# Fitting an antibody to a HEPN domain surface

The antibody Fv in this lesson covers a mostly helical, arginine-rich surface, with adjoining loops, on a HEPN domain-containing protein from Cupriavidus.

Target sequence: MSVGALEILRCATVIAEAAHGEANFRSAISRSYYAAYHAAHAWHRALPVPGRANGRGDRHETLVSQLYHPGIRCGHPLYGRSIALARMLNRGRVLRLQADYRIGGEIDRAQMRRALANNARIVIRCQEQLDDMGDAMPDALAT

Starting design: VH: QITLKESGPTLVKPTQTLTLTCTFSGFSLDDDDVLVSWIRQPPGKALEWLASIDEDDDKFYNPSLKSRLTVTKDTSKNQVVLTMTNMDPVDTATYYCARVGHTERGYWGQGTLVTVSS VL: DIQMTQSPSSLSTSVGDRVTITCRASQDVSHFVAWYQQKPGKAPKLLIYDASRLSSGVASRFSGSGSGTDFTFTISSLQPEDVATYFCQQYINDILTFGQGTKLEIK

Predicted starting complex, target first:
């Protein structure tokens, strides 16, 4: 049974609300980032022209690069939105790497809350921006 | 078409609070991907990032200066404001506001020299 | 915090020469490095972003390469107007850091 990005985000929020230790903080960050990644990936696939990748890096770095370098023209209403999503997704990616792989580091509740807010914003903005893409799609194709 | 310009006092006494205003045109803080940063440069020295504020009102501060810095925005006036408390002669620098980062272009103001001296 | 260590601190060379400046990050910054040119009394001008991409309107003699921790900025054939100070800058996270700068002069 597959689940959507919003359901995964809700799971991360439940973990965060009950969290009392660093392991839970790290888990909440990781799950919320997974939700944000898949929301942003779906948003990017819906663009009329894919963004440009750097040709190296894993799938997360590739998506961030594509969002930063939109293939649509710079006057398109989604051009700036793609770059804003890239900045937020990259912020979430860096925090997730710390949560998953920096065992010697220290992750506190404030960092967890910032990561969740950032990742939730990505999920929500991808839904809003997909709705806007539906309304604006004919103008983008005309140019 | 995009311009940024710094304004504020050019001379500040030690211990006083510095307030600088960045006034911009060619974009709105309601637009997507609007990160405005304050960066300073002491004469003959390296650039030092101070603070940033984005379109979502997220604020980011240089950790070594965080207790002294406040950044705010006024979207209706196309302004971003930096406040820095307890100024010292070592804070003498040219202060820039800028839009920098992951874009094909960087946009910088002309900079304003702030001298901290009695 | 991520430190950007730039070398050399100064460089004097001849018109037409190839110029190479390096920047090392204290931590992995992926491709998120920019290079700036700054002339006396002026704000920095972006030359290279995302480690290797030319900013709009920048001459093709400027280039950048690298990823992770080691980055290189190159001027293929030095021109008189290239006399300036050059800075690298990382932007992988919300904290921006700049290299110390390289002052480039012509012999």
């Amino acid at each position: 049974m597959s689940v959507g990005a919003l359901e995964i985000l809700r799971c991360a929020t439940v973990i965060a609300e009950a969290a009392h230790g660093e392991a839970n903080f790290r888990s909440a960050i990781s799950r919320s980032y997974y939700a944000a990644y898949h929301a942003a990936h779906a948003w990017h696939r819906a663009l009329p022209v894919p963004g440009r990748a750097n040709g190296r890096g894993d799938r997360h770095e590739t998506l961030v690069s594509q969002l930063y370098h939109p293939g649509i023209r710079c006057g398109h209403p989604l051009y700036g939105r793609s770059i804003a999503l890239a900045r937020m997704l990259n912020r979430g990616r860096v925090l997730r790497l710390q949560a998953d792989y920096r065992i010697g580091g220290e992750i506190d509740r404030a960092q967890m809350r910032r990561a969740l807010a950032n990742n939730a914003r990505i999920v929500i903005r991808c839904q809003e921006q997909l709705d806007d893409m539906g309304d604006a799609m004919p103008d983008a194709l005309a140019t | 078409q995009i311009t940024l310009k710094e304004s504020g006092p050019t001379l500040v006494k030690p211990t006083q609070t510095l307030t600088l205003t960045c006034t911009f045109s060619g974009f709105s803080l309601d637009d997507d991907d609007v990160l405005v940063s304050w960066i300073r440069q002491p004469p003959g020295k390296a650039l030092e990032w101070l603070a940033s504020i984005d379109e979502d009102d997220d604020k980011f501060y240089n950790p070594s200066l965080k207790s002294r810095l406040t950044v705010t925005k006024d979207t209706s006036k196309n302004q971003v404001v930096l406040t820095m408390t307890n100024m010292d002669p070592v804070d003498t620098a040219t202060y820039y506001c800028a839009r920098v980062g992951h874009t094909e272009r960087g946009y910088w103001g002309q900079g304003t020299l702030v001298t901290v001296s009695s | 915090d991520i430190q950007m260590t730039q070398s050399p601190s100064s460089l004097s060379t001849s018109v037409g020469d190839r110029v190479t400046i390096t920047c090392r990050a204290s931590q992995d910054v992926s491709h998120f490095v920019a290079w700036y040119q700054q002339k006396p009394g002026k704000a920095p001008k972006l030359l290279i972003y995302d480690a290797s991409r030319l900013s709009s309107g920048v001459a093709s003699r400027f280039s950048g390469s690298g990823s992770g921790t080691d980055f290189t900025f190159t001027i293929s054939s030095l021109q008189p107007e290239d006399v300036a100070t050059y800075f690298c800058q990382q932007y992988i996270n919300d904290i921006l850091t700049f290299g110390q700068g390289t002052k480039l002069e012509i012999k």

All structures and binding outcomes here are computed, not measured. H: and L: mark the antibody's heavy and light chains, each numbered sequentially; target residues have no prefix. Each variant is built from and compared with the working design, the best so far.

## H:D33L and L:R53Q

Problem: What happens when H:D33L in CDR-H1 and L:R53Q in CDR-L2 each remove a charge?

Solution: Computed binding goes down sharply. H:D33 originally forms a salt bridge with R87, which leucine cannot do, while L:R53 sits near the like-charged R52. The variant cannot be placed reliably, so the cause stays uncertain.

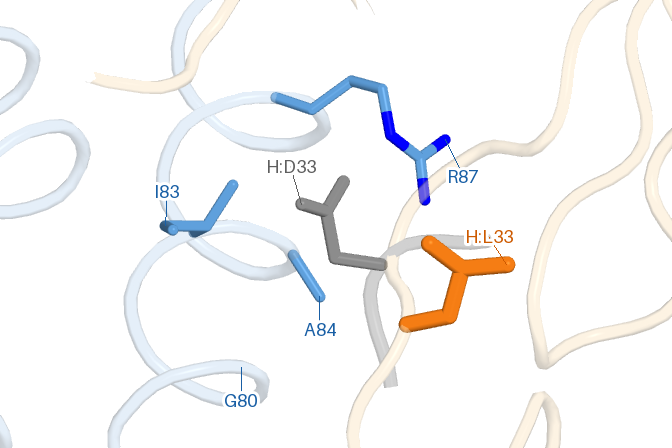
H:D33L, with the old side chain gray, the new one orange, and target residues G80, I83, A84 and R87 blue. Here and below, any dashes link polar atoms that lie close in one sampled model; a bond that most other predictions lack is treated as absent in the text.

## H:D33E and H:L35V

Problem: How do the conservative CDR-H1 replacements H:D33E and H:L35V fare?

Solution: They are predicted to be deleterious. Both original residues contact R87, so side-chain length may matter, but there is no dependable structure to check.

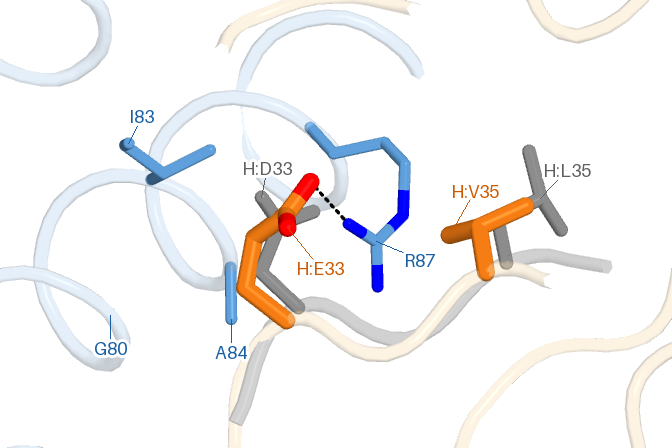
H:D33E and H:L35V with G80, I83, A84 and R87.

## H:E55W

Problem: Does CDR-H2 benefit from the aromatic replacement H:E55W?

Solution: No, this is a predicted loss. Tryptophan cannot keep glutamate's salt bridge to R87, though its own placement is unresolved.

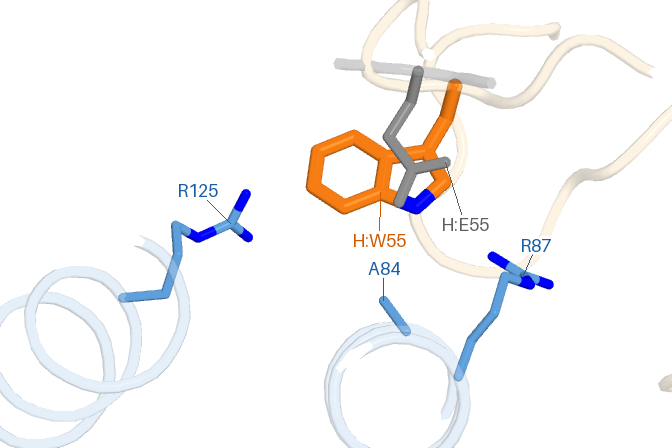
H:E55W with A84, R87 and R125.

## L:H31F and L:I92N

Problem: What follows from L:H31F in CDR-L1 together with L:I92N in CDR-L3?

Solution: Computed binding goes up, and both enter the working design. Histidine only grazes N54, whereas phenylalanine rests against N54 and S65. L:N92 keeps the backbone hydrogen bond to N90, and its amide adds bonds to N90 and R93. Either replacement may outweigh the loss of heavy-chain salt bridges to R91.

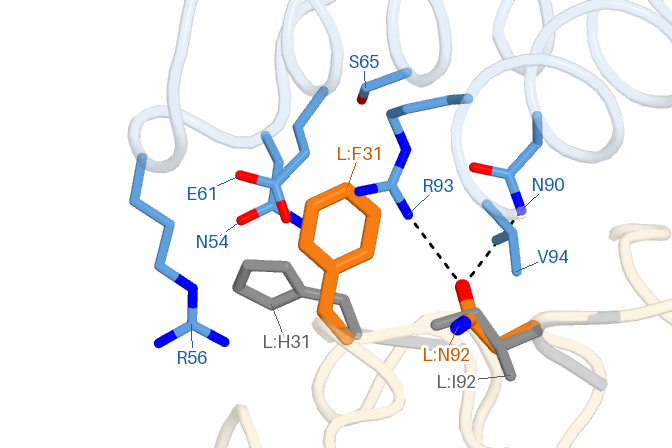
L:H31F and L:I92N with N54, S65, N90 and R93.

## H:F60Y and L:F31N

Problem: Do polar side chains help, with H:F60Y in CDR-H2 and L:F31N?

Solution: The pair brings a predicted loss. H:Y60 adds a hydrogen bond to its R91 contact, and L:N31 bonds to N54 but leaves S65. The new bonds may not repay the lost ring packing.

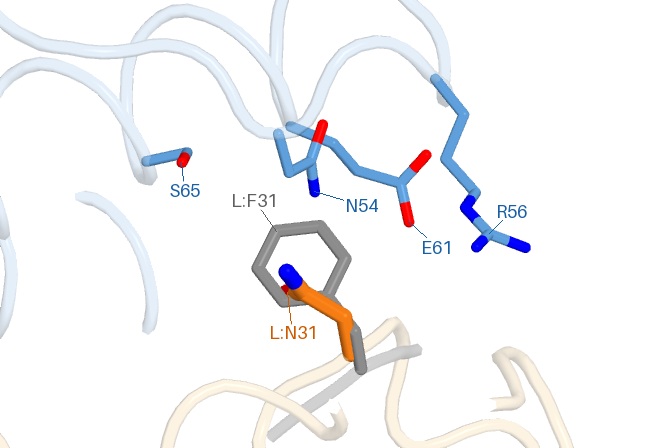
L:F31N with N54, R56, E61 and S65.

## H:E55W with the revised light chain

Problem: Does H:E55W behave differently in this background?

Solution: It is again predicted to be deleterious. Tryptophan trades the R87 salt bridge for contact with A84, and H:D33 loses its R87 bridge too. That arginine is probably left less well compensated.

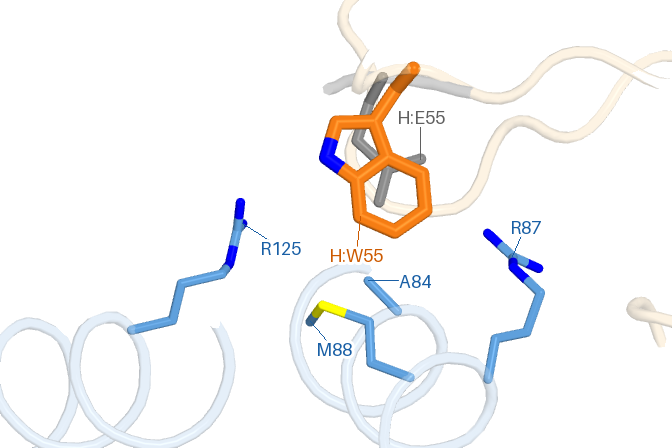
H:E55W with A84, R87, M88 and R125.

## H:H102N

Problem: What does the smaller side chain of H:H102N do in CDR-H3?

Solution: It is predicted to be neutral and is not kept. Asparagine lies against Y68 as histidine does, suggesting that this contact needs no ring.

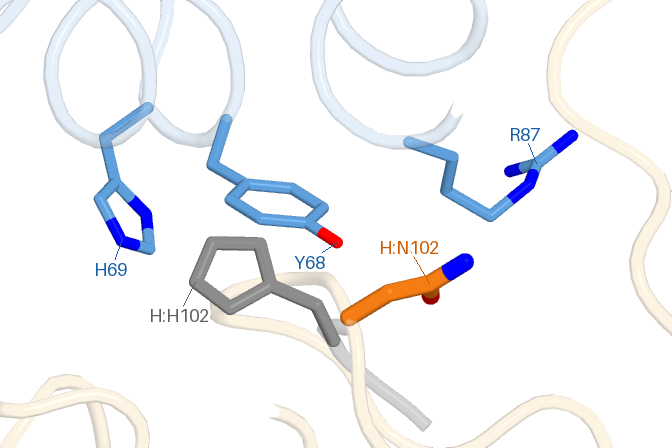
H:H102N with Y68, H69 and R87.

## H:D56R, L:F31I and L:R53K

Problem: What if a CDR-H2 charge reversal, H:D56R, accompanies L:F31I and L:R53K?

Solution: A large predicted loss follows. Aspartate's salt bridges to R121 and R125 give way to a positive charge beside both, making repulsion a likely contributor. L:I31 also exchanges S65 for R56, and L:K53 drops a hydrogen bond to the A53 backbone.

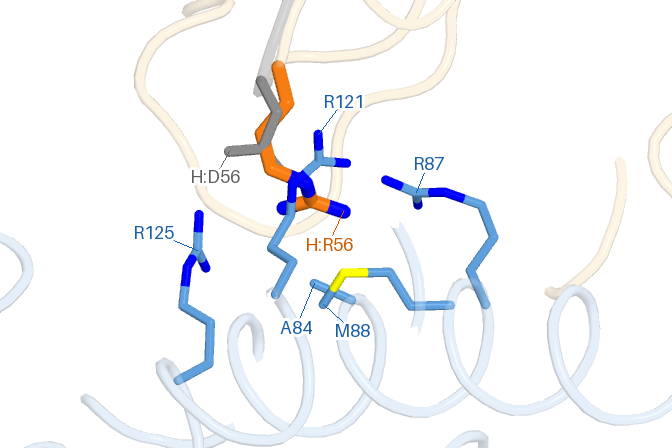
H:D56R with R87, R121 and R125.

## H:D33G

Problem: What comes of removing a CDR-H1 side chain through H:D33G?

Solution: The predicted gain is large, and glycine joins the working design. Aspartate's R87 salt bridge and packing against G80 and I83 give way to a hydrogen bond between the loop's backbone and that of G80. Glycine plausibly lets the loop settle closer to the helix. H:D58 also regains its bridge to R91.

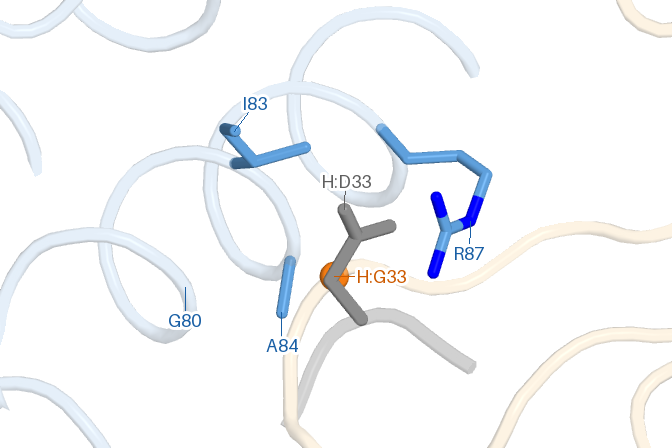
H:D33G with G80, I83, A84 and R87.

## H:E55W, H:H102R and H:T103P

Problem: How does H:E55W fare alongside H:H102R and H:T103P in CDR-H3?

Solution: Computed binding goes down. Tryptophan meets A84, R87 and M88, H:R102 adds a backbone bond to R87, and proline reaches Y68 and I83. However, the R87 salt bridges from H:E55 and H:D54 disappear, as does the G80 backbone bond, which may cost more.

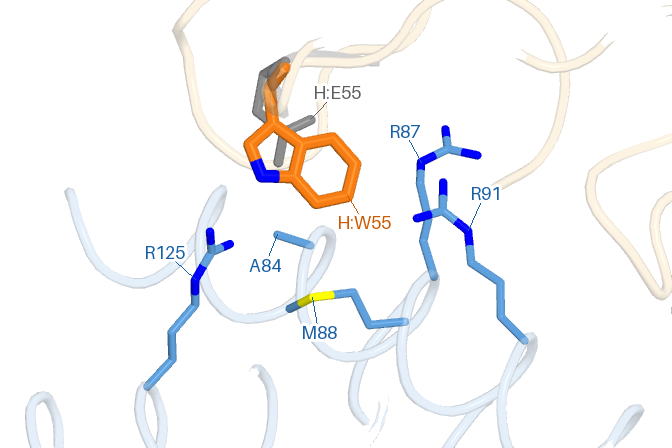
H:E55W with A84, R87, M88 and R91.

## H:H102R

Problem: What does H:H102R do alone?

Solution: It is predicted to be deleterious. Contact with Y68 persists, but nearby H:E104 lets go of H69. A long, positive side chain may unsettle the loop on this basic surface.

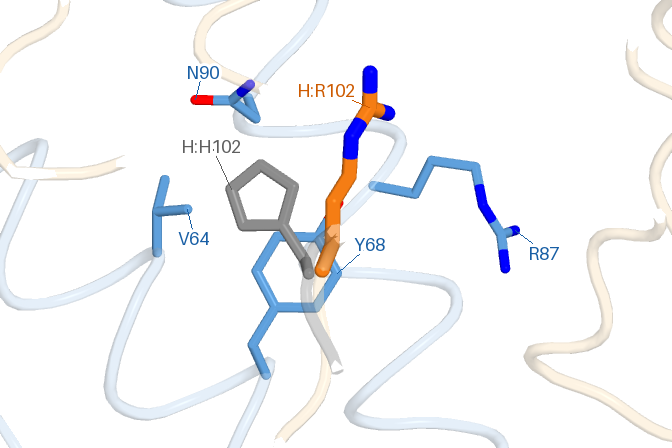
H:H102R with V64, Y68, R87 and N90.

## H:D32H, H:G33Y and H:E104Q

Problem: What happens with rings in CDR-H1, H:D32H and H:G33Y, plus H:E104Q in CDR-H3?

Solution: Computed binding goes down steeply. The salt bridges from H:D32 to R81 and H:E104 to R52 vanish. Tyrosine leans on G80, R81 and A84 but lacks glycine's backbone bond. Lost charge and added bulk may both contribute.

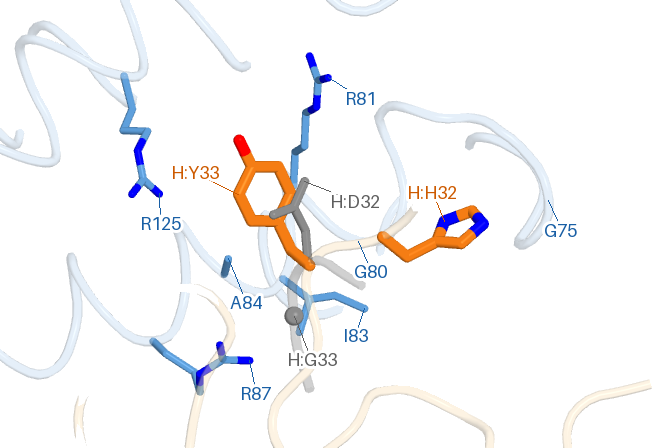
H:D32H and H:G33Y with G80, R81 and A84.

## H:D56E, L:F32Y and L:S52V

Problem: Do H:D56E, L:F32Y in CDR-L1 and L:S52V in CDR-L2 improve the fit?

Solution: Together they give a predicted loss. Glutamate keeps the bridges to R121 and R125, and valine, like serine, only brushes N54. L:Y32 shifts from E61 and V64 to Y68, while H:E104 loses its bonds to R52 and H69. That rearrangement may be the cost.

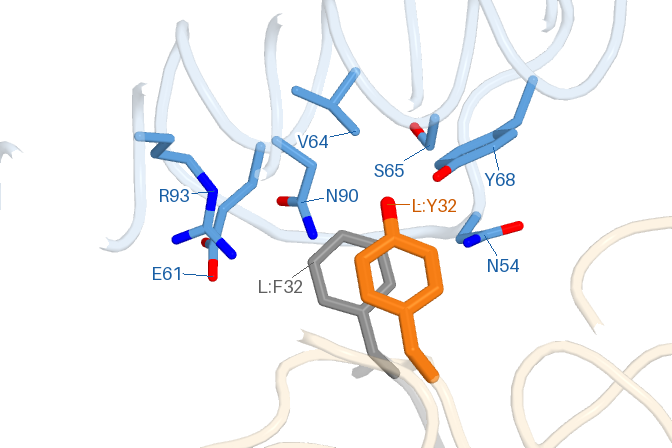
L:F32Y with E61, V64 and Y68.

## H:V100L, H:T103P and L:Q27D

Problem: What results from H:V100L and H:T103P in CDR-H3, with L:Q27D in CDR-L1?

Solution: The combination is predicted to be beneficial and is carried forward. None of the old residues holds a stable target contact. Now proline nestles against Y68 and H69, and L:D27 pairs with the oppositely charged R102, while H:L100 still has no lasting partner. Their separate contributions are unknown.

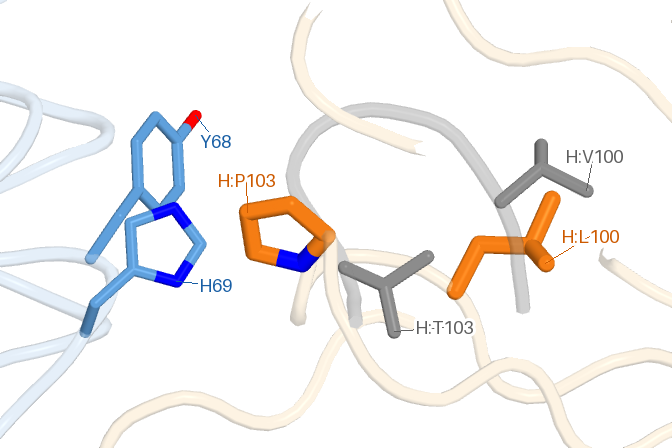
H:V100L and H:T103P with Y68 and H69.

## H:D32Y and H:G33F

Problem: Do the aromatic replacements H:D32Y and H:G33F suit CDR-H1?

Solution: The result is a predicted loss. Tyrosine touches R81 without aspartate's salt bridge, and phenylalanine covers G80, I83 and A84 without glycine's backbone bond. Ring packing appears a poor substitute here.

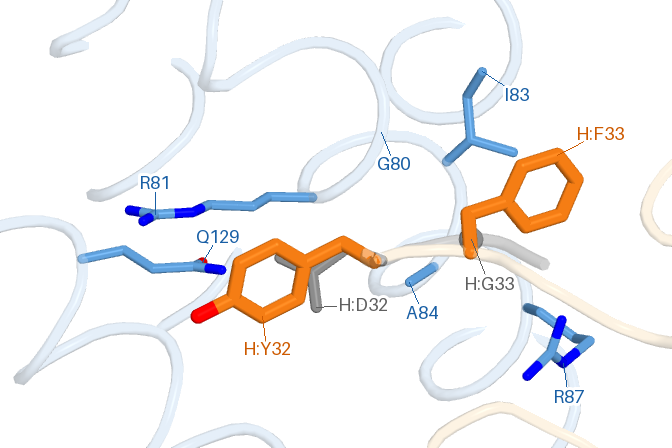
H:D32Y and H:G33F with G80, R81, I83 and A84.

## H:P103I and L:D27Q

Problem: What changes with H:P103I and the reversion L:D27Q?

Solution: Computed binding stays about level, so the working design stands. Isoleucine preserves proline's contacts with Y68 and H69, while glutamine gives up the R102 salt bridge. Neither proline nor that bridge seems essential, although opposing effects could cancel.

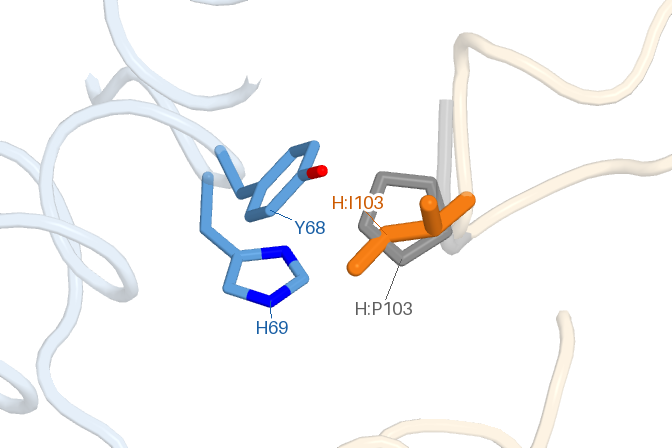
H:P103I with Y68 and H69.

## What this target wants from a binder

The best design carries H:D33G, H:V100L, H:T103P, L:Q27D, L:H31F and L:I92N. It shows a large predicted gain over the start, with a confidently modelled interface.

Final design: VH: QITLKESGPTLVKPTQTLTLTCTFSGFSLDDDGVLVSWIRQPPGKALEWLASIDEDDDKFYNPSLKSRLTVTKDTSKNQVVLTMTNMDPVDTATYYCARLGHPERGYWGQGTLVTVSS VL: DIQMTQSPSSLSTSVGDRVTITCRASDDVSFFVAWYQQKPGKAPKLLIYDASRLSSGVASRFSGSGSGTDFTFTISSLQPEDVATYFCQQYNNDILTFGQGTKLEIK

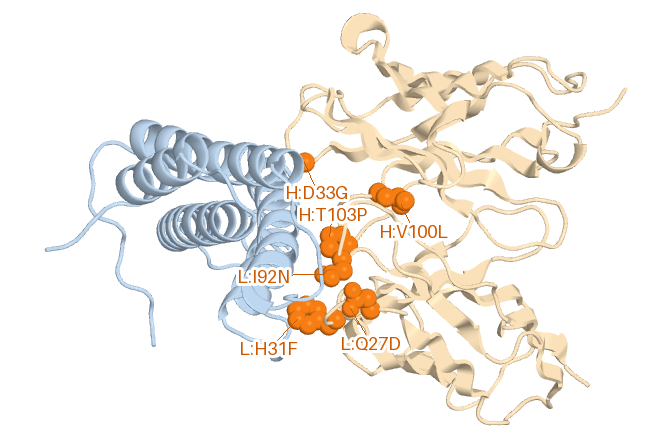
The final complex, with the target pale blue, the binder pale orange and side chains that differ from the start as orange spheres.

The predictions favor glycine at H:33, where the backbone meets G80; this is the only gain traced to a single replacement. They also favor acids facing arginines: H:D32 at R81, H:D56 at R121 and R125, and H:E104 at R52, although that evidence comes from combined replacements. H:D54, H:D58 and L:D94 supply further salt bridges but are never varied.

On the light chain, the favored pairing is phenylalanine at L:31, against N54 and S65, with a hydrogen-bonding amide at L:92, beside N90 and R93. Near Y68, H:102 accepts histidine or asparagine, and H:103 appears to accept nonpolar proline or isoleucine.

The predictions argue against bulk at H:33, arginine at H:56 or H:102, and tryptophan in place of H:E55. On this surface, extra aromatic contact is not expected to repay the loss of a well-placed acid or a close backbone fit.